Designing a minibinder against a recombinase zinc beta ribbon protein

How does a small protein hold on to an exposed beta strand? The strand's backbone needs hydrogen-bond partners, while its oily side chains need shelter from water, and a binder has to supply both at once. That is the problem posed by the last strand of our target, a recombinase zinc beta ribbon domain-containing protein from Bacillales.

The target sequence: MNAYSRKVKCSHCNKNMKYKRESGGKYTCSTYDNLGKEHCQRTTVKEEFISSLIMRRYRKEMSDEELRNLVDCIIVEDNLLLEIHFKNNDEPILLKGNFIQF

The starting binder, 75 residues long: FDLNSENDPNLFIADKKLSKKDFKELIRILKKLIKSNKNISSLKGEIINLKSKTKIRVVEIEPDKKHLWVFFEIQ

The two are predicted to dock like this:
Amino acid sequence: MNAYSRKVKCSHCNKNMKYKRESGGKYTCSTYDNLGKEHCQRTTVKEEFISSLIMRRYRKEMSDEELRNLVDCIIVEDNLLLEIHFKNNDEPILLKGNFIQF
Amino acid sequence: FDLNSENDPNLFIADKKLSKKDFKELIRILKKLIKSNKNISSLKGEIINLKSKTKIRVVEIEPDKKHLWVFFEIQ
Repeated sequence: MNAYSRKVKCSHCNKNMKYKRESGGKYTCSTYDNLGKEHCQRTTVKEEFISSLIMRRYRKEMSDEELRNLVDCIIVEDNLLLEIHFKNNDEPILLKGNFIQF
Repeated sequence: FDLNSENDPNLFIADKKLSKKDFKELIRILKKLIKSNKNISSLKGEIINLKSKTKIRVVEIEPDKKHLWVFFEIQ
């Protein structure tokens, strides 16, 4: 739960995204959540989605603590761009393209 | 993976041309196609015509233990 605390940033305002427990845990742009659409965009990303991308890359199950220790920062621009940067200088995950994860 | 889940699928769309209505329609059509096909890989290359006249081409379908990943292009 909240494995990526203080590591998920909104690309528009560059602030840490706020964690909300709804829908199994998600990050929402704090500027939008606090100040509304005139100050930033409604950027949101599910925690499970981030975790699934990492575990798919490394082909193994990981605990929240393992995921937290591996991740340096995550940059989110709505549903257009997701970057996951790792502490160990492994190649970042740069997600682009159209897909649906069921 | 569980197609009968009440939760919305995760989504990442790079193209802003796909409206919320089109996205919901695309999800519904994909779930129907996946449920009706014994060989899910046969959906690769499928053209889905949405009510808005937007055409979606299924580029790749990748199942794993937890999820089904459907990659697509907006024509």

Nothing here has been measured in a binding experiment; every structure and outcome is a computer prediction.

At the start, the binder's first and fourth strands pair with either side of target residues N98 to F102, and its first helix covers target I100 and F102. Each candidate carries two swaps and is compared with the working design, the best one so far.

1. True or false: L30H with E73Q would boost the binder's affinity for the target. False; predicted affinity falls sharply. Binder L30, in the first helix, rests against target F102, while E73, in the fourth strand, only grazes target N98. The candidate has no reliable pose, so its new contacts cannot be read. A polar histidine may be a poor cover for a phenyl ring, though either swap could be responsible.

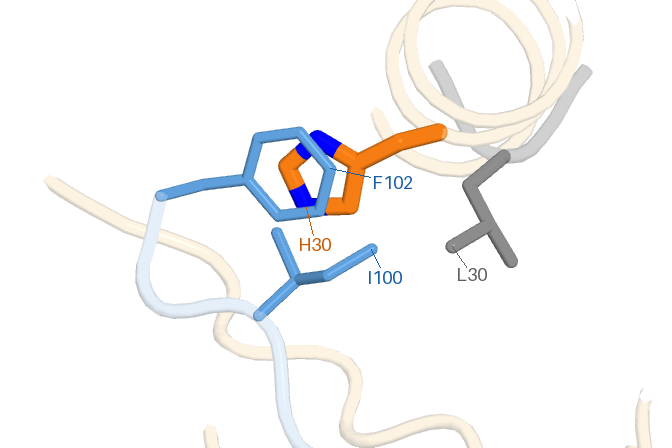
L30H overlaid on the earlier pose near target I100 and F102, with the old side chain gray, the new one orange and target residues blue. Each close-up shows one of several predicted models, with close polar atoms joined by dashes; the text follows the consensus of the predictions, so the two can differ.

2. What happens to binding when the binder carries I13H and F72Q? It probably deteriorates a great deal. Binder I13, in a loop, shares a backbone hydrogen bond with target N79 and touches N98. Binder F72, in the fourth strand, pairs with target N98 and lies against N98, F99 and I100. No dependable complex emerges, perhaps because glutamine brings an amide into largely nonpolar packing.

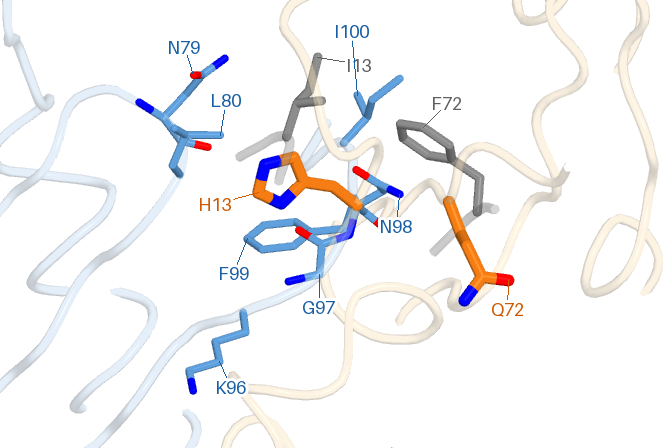
I13H and F72Q overlaid on the earlier pose, with target N79 and N98 to I100.

3. Would P9Q with L68M leave the binder holding the target any differently? Yes, more weakly, according to the prediction. The binder's loop residue P9 sits against target I100 and F102, and its L68, in the fourth strand, pairs with the F102 backbone. The new placement is uncertain. Glutamine gives up proline's rigidity and methionine is more flexible than leucine, so both may unsettle this end of the interface.

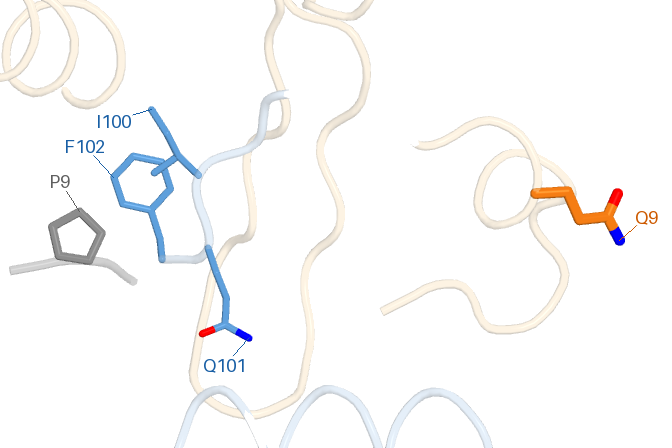
P9Q overlaid on the earlier pose, beside target I100, Q101 and F102.

4. With D8E and I74T, is binding tightened or loosened? Loosened, by the look of the model. Binder D8, in a loop, hydrogen-bonds through its backbone to target K46, and I74, in the fourth strand, brushes target N98. Glutamate keeps the charge and threonine keeps the branching. With no trustworthy pose for the candidate, these modest contacts do not explain the loss.

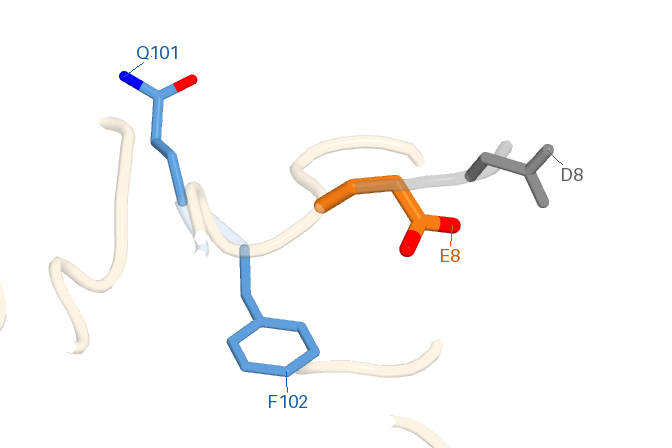
D8E overlaid on the earlier pose, near target Q101 and F102.

5. True or false: F12L with F72M would raise affinity. False; computed affinity goes down. Binder F12, in the first strand, pairs with target F99 and nestles among F49, N79, L80, L81, L82, L95 and F99. Leucine may be too small to fill that hollow. But methionine also replaces the ring covering target N98 to I100, and the unresolved pose cannot separate the two effects.

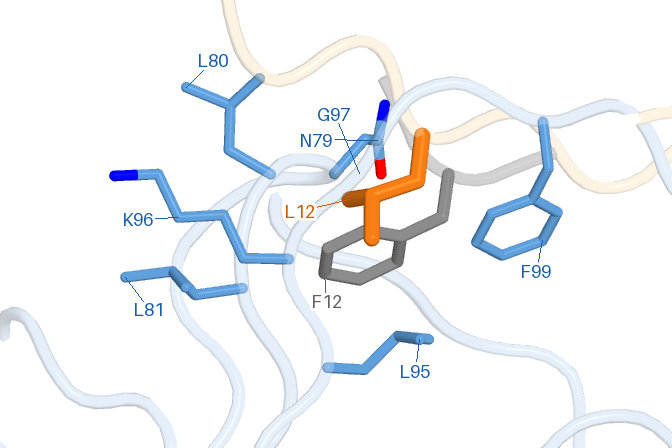
F12L among target N79, L80, L81, L95 and F99.

6. What becomes of binding with P9K and F72K? It is predicted to deteriorate severely. Both original binder residues lie against target I100, and both become lysines, leaving no convincing arrangement of the two proteins. Burying a charge means stripping away its water, a cost these largely nonpolar surroundings seem unlikely to repay.

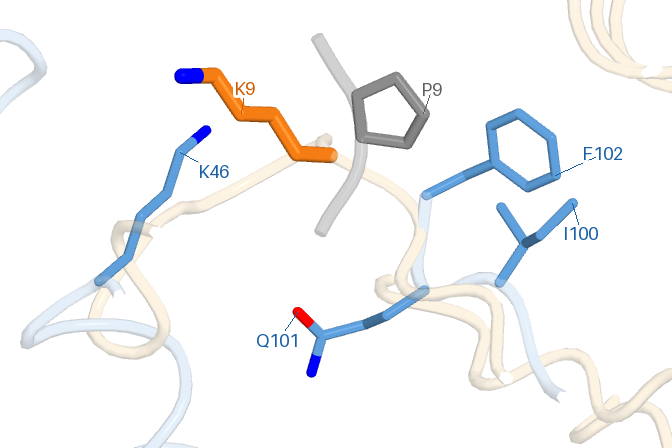
P9K overlaid on the earlier pose, with target K46, I100 and F102.

7. Would N10L with I27L make any difference? Yes, the binder is expected to bind more weakly. Its N10, in the first strand, touches target F49 and hydrogen-bonds to Q101 through both backbone and side chain. Its I27, in the first helix, meets target F102. The candidate's pose is unclear, but leucine cannot make asparagine's side-chain bond, and the reshaped side chain at 27 may also matter.

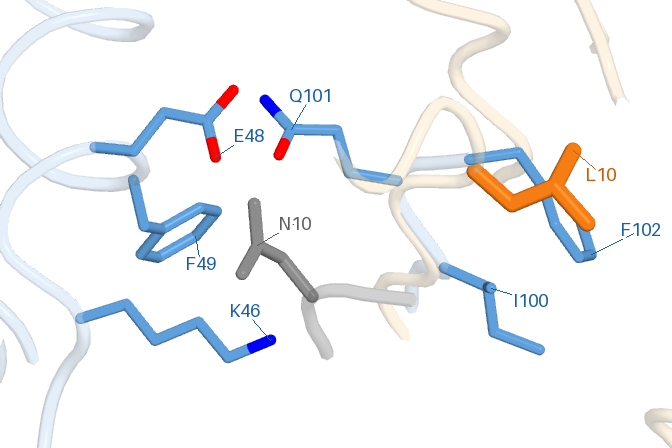
N10L overlaid on the earlier pose, near target E48, F49 and Q101.

8. Do L11F and F72R tighten or loosen binding? They loosen it greatly, the model suggests. Binder L11, in the first strand, touches target I100, as does binder F72. One swap adds bulk beside that isoleucine and the other adds charge. Either could disturb the packing, and no firm pose survives to tell us which.

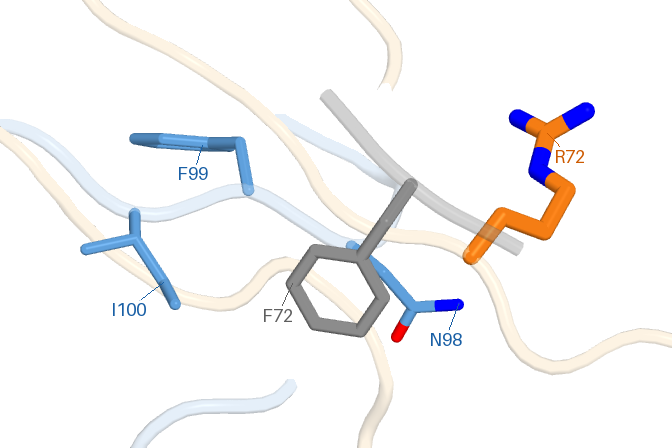
F72R overlaid on the earlier pose, against target N98, F99 and I100.

9. True or false: A14P with P63I would strengthen binding. True, predicted affinity goes up, and this becomes the working design. In the binder's loop, A14 touched target G97 and made a backbone hydrogen bond to N98; P14 loses that bond but rests on both residues. Position 63, in the third strand, makes no lasting target contact before or after. Elsewhere, binder N10 gains a hydrogen bond to target E48, L68 gains packing on target F102, and F12 trades target L82 for K96. Proline may steady the loop, though P63I could contribute through the fold.

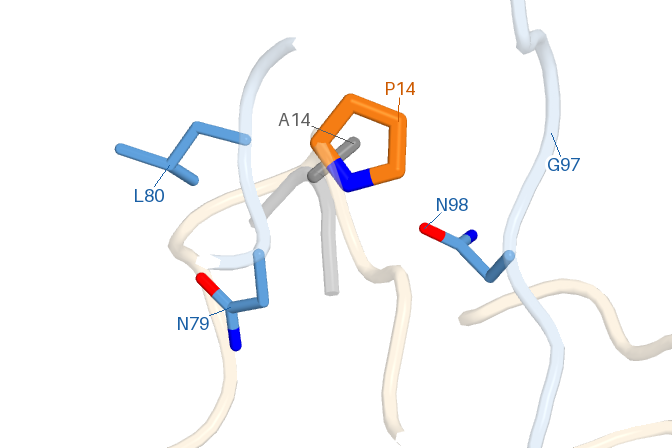
A14P beside target N79, L80, G97 and N98.

10. What happens when I13N and N39S are added? Binding probably improves, and both swaps are carried forward. Binder N13 keeps the backbone bond to target N79 but gives up isoleucine's contact with N98. Loop position 39 stays off the target. Binder L11 shifts from target I100 to N79, F23 settles onto target I100, and H67 loses a hydrogen bond to target E48. Asparagine may suit the bend in the loop, but these contacts offer no clear explanation.

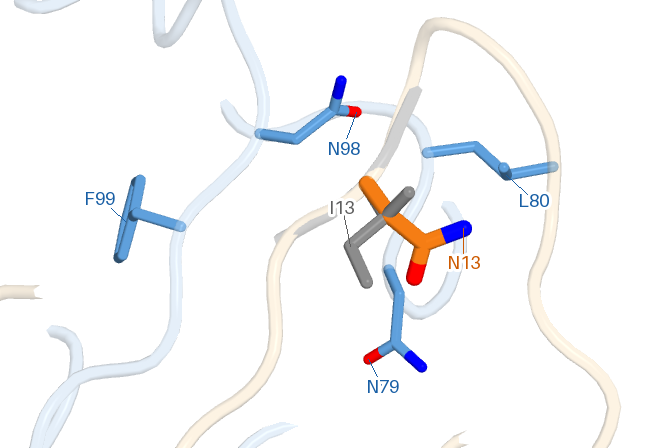
I13N with target N79, L80, N98 and F99.

11. Would L30A with F72Y change how the binder holds on? Yes, it is modelled as binding far more weakly, with no settled pose. Alanine removes much of the side chain that covered target F102. Tyrosine keeps the ring that lay on target N98 to I100 but adds a hydroxyl needing room and a partner. A gap at one spot or crowding at the other could account for the result.

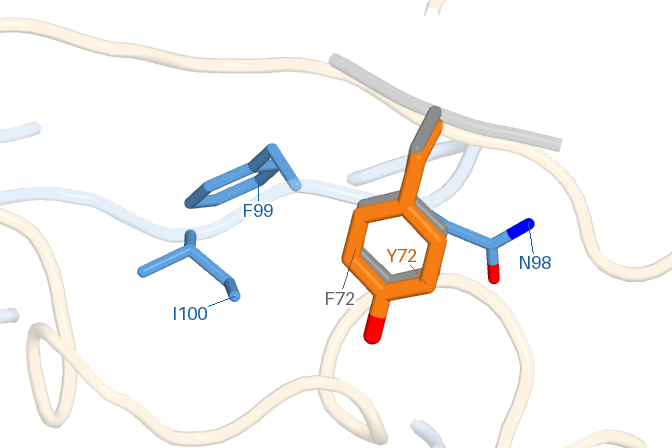
F72Y overlaid on the earlier pose, against target N98, F99 and I100.

12. With D15E and K66R, is the grip tighter or looser? Much looser, going by the prediction. Both are binder loop residues: D15 touches target N98 and hydrogen-bonds to it through backbone and side chain, while K66 forms a salt bridge with target E61. The charges are preserved, yet the pose becomes unreliable. Polar contacts depend on reach and angle, so longer side chains may miss their partners.

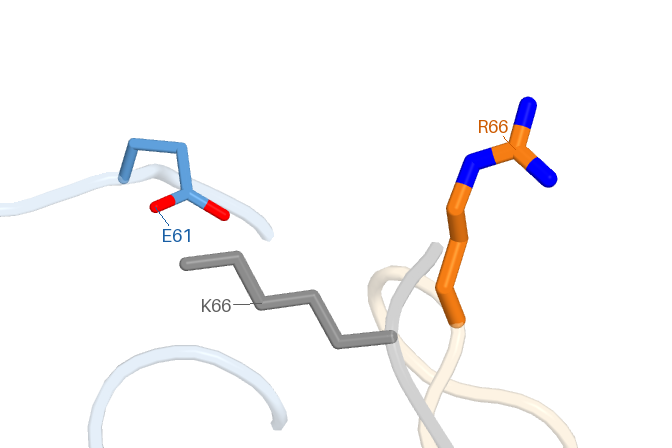
K66R overlaid on the earlier pose, near target E61.

13. True or false: L11F with L68M would increase affinity. False; expected affinity drops steeply. In the working design, binder L11 touches target N79, and L68 both pairs with and leans on target F102. The candidate cannot be placed with any assurance. Each swap has now appeared in two losing pairs, which casts suspicion on both without isolating either.

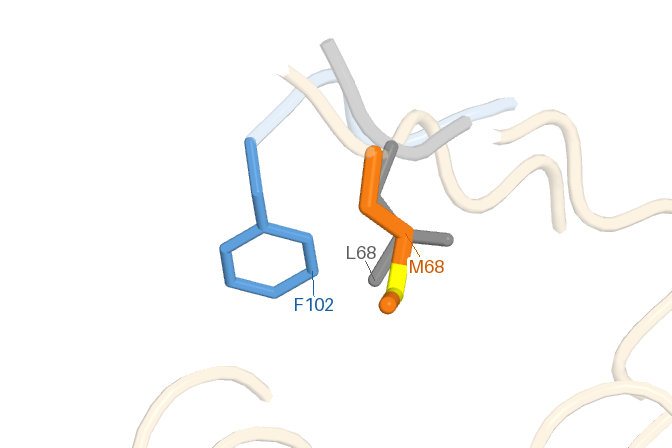
L68M overlaid on the earlier pose, beside target F102.

14. How does binding respond to N37K and F72L? It probably improves, giving us a new working design. Binder position 37, in a loop, has no persistent target contact either way. Binder L72 retains the strand pairing with target N98 and the packing on N98, F99 and I100, though a second hydrogen bond to N98 goes. An aromatic ring thus seems unnecessary here. Compact, nonpolar leucine may fit more easily, but N37K could share the credit.

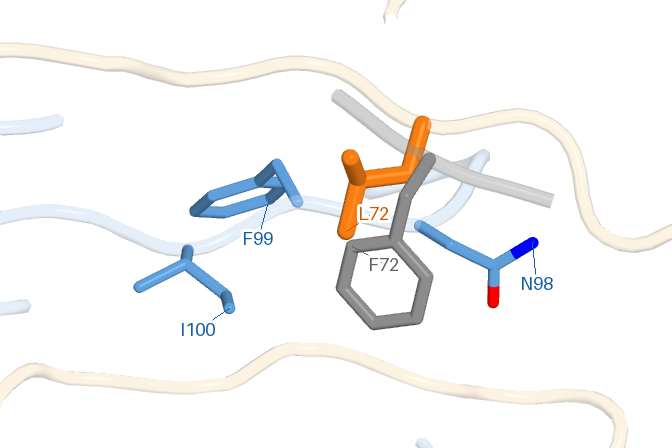
F72L against target N98, F99 and I100.

15. Would L11I with L26F alter binding? Yes, it is computed to be far weaker. Binder L11 now only skims target N79, F99 and I100, and isoleucine skims just the first two. In the first helix, F26 touches target I100 as L26 did. So small a change in contacts does not explain the drop, although the larger ring might crowd the binder's core.

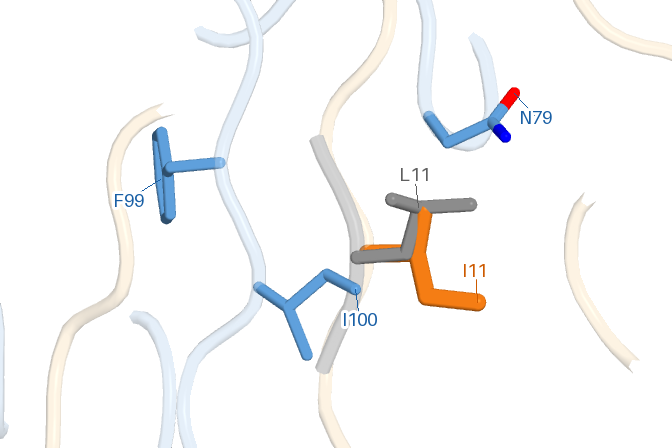
L11I near target N79, F99 and I100.

16. With N13I and L72F, which restore two starting residues, is binding tightened or loosened? Loosened considerably, it appears from the model. Binder I13 keeps the backbone bond to target N79 and regains its contact with N98, while F72 makes the same contacts as leucine. The contacts give no reason for the loss. Still, it supports keeping N13 and L72 as a pair, and shows that an extra contact need not help.

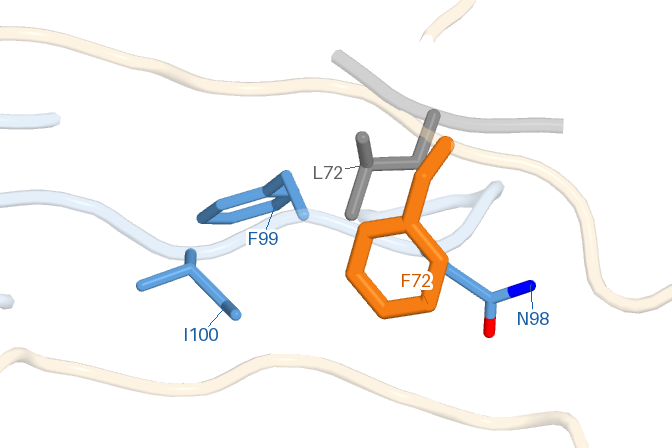
L72F against target N98, F99 and I100.

17. True or false: L11M with F23T would boost affinity. False; predicted affinity goes down a long way. Binder M11 packs against target I100, which leucine only grazed. In the first helix, however, T23 loses the hold that F23 had on that same residue. Methionine plausibly cannot make up for the missing ring, which may also support the binder's own fold.

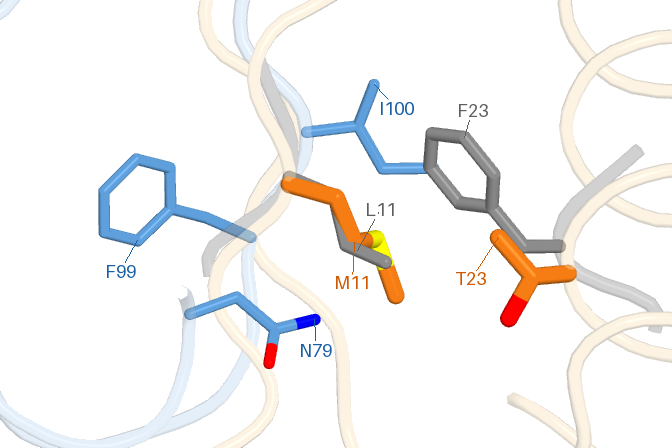
L11M and F23T with target N79, F99 and I100.

The best design overall is candidate 14, carrying I13N, A14P, N37K, N39S, P63I and F72L. It is predicted to bind far better than the starting design, and its interface is modelled with confidence.

Its sequence: FDLNSENDPNLFNPDKKLSKKDFKELIRILKKLIKSKKSISSLKGEIINLKSKTKIRVVEIEIDKKHLWVFLEIQ

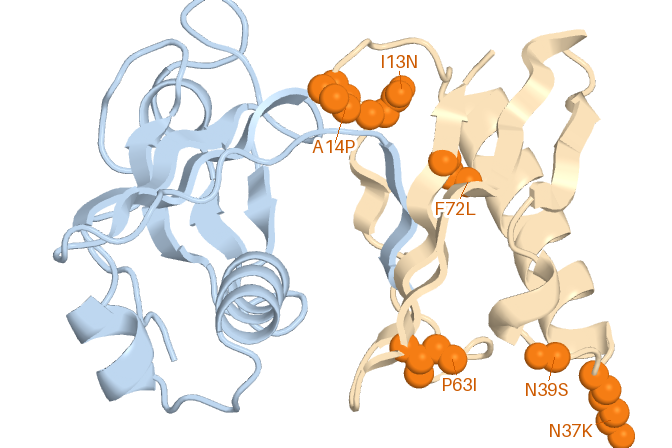
The final complex, with the target pale blue, the binder pale orange and side chains that differ from the start as orange spheres.

So what does this target want? The predictions favor a binder that pairs with both edges of its last strand: binder N10 and F12 with target Q101 and F99 on one side, and binder L68, V70 and L72 with target F102, I100 and N98 on the other.

Around that backbone, they favor well-fitted nonpolar side chains. Binder F12 supplies a large ring for the hollow by target L80, L81 and L95, and W69 spans target L53, R56, F99 and Q101. Binder P9, F23, L26 and L72 cover target I100, while I27, L30 and L68 surround target F102. At the rim, the favored design has the N13 and P14 loop, an amide at 10 for target Q101, and salt bridges from binder E62 and K66 to target R56 and E61.

Since every swap came with a partner, the cautions are inferences. The predictions argue against polar or charged side chains at binder positions 9, 30 and 72, against shrinking 12, 23 or 30, and against extra bulk at 11 or 26. Even swaps that preserve charge or hydrophobicity should not be assumed harmless.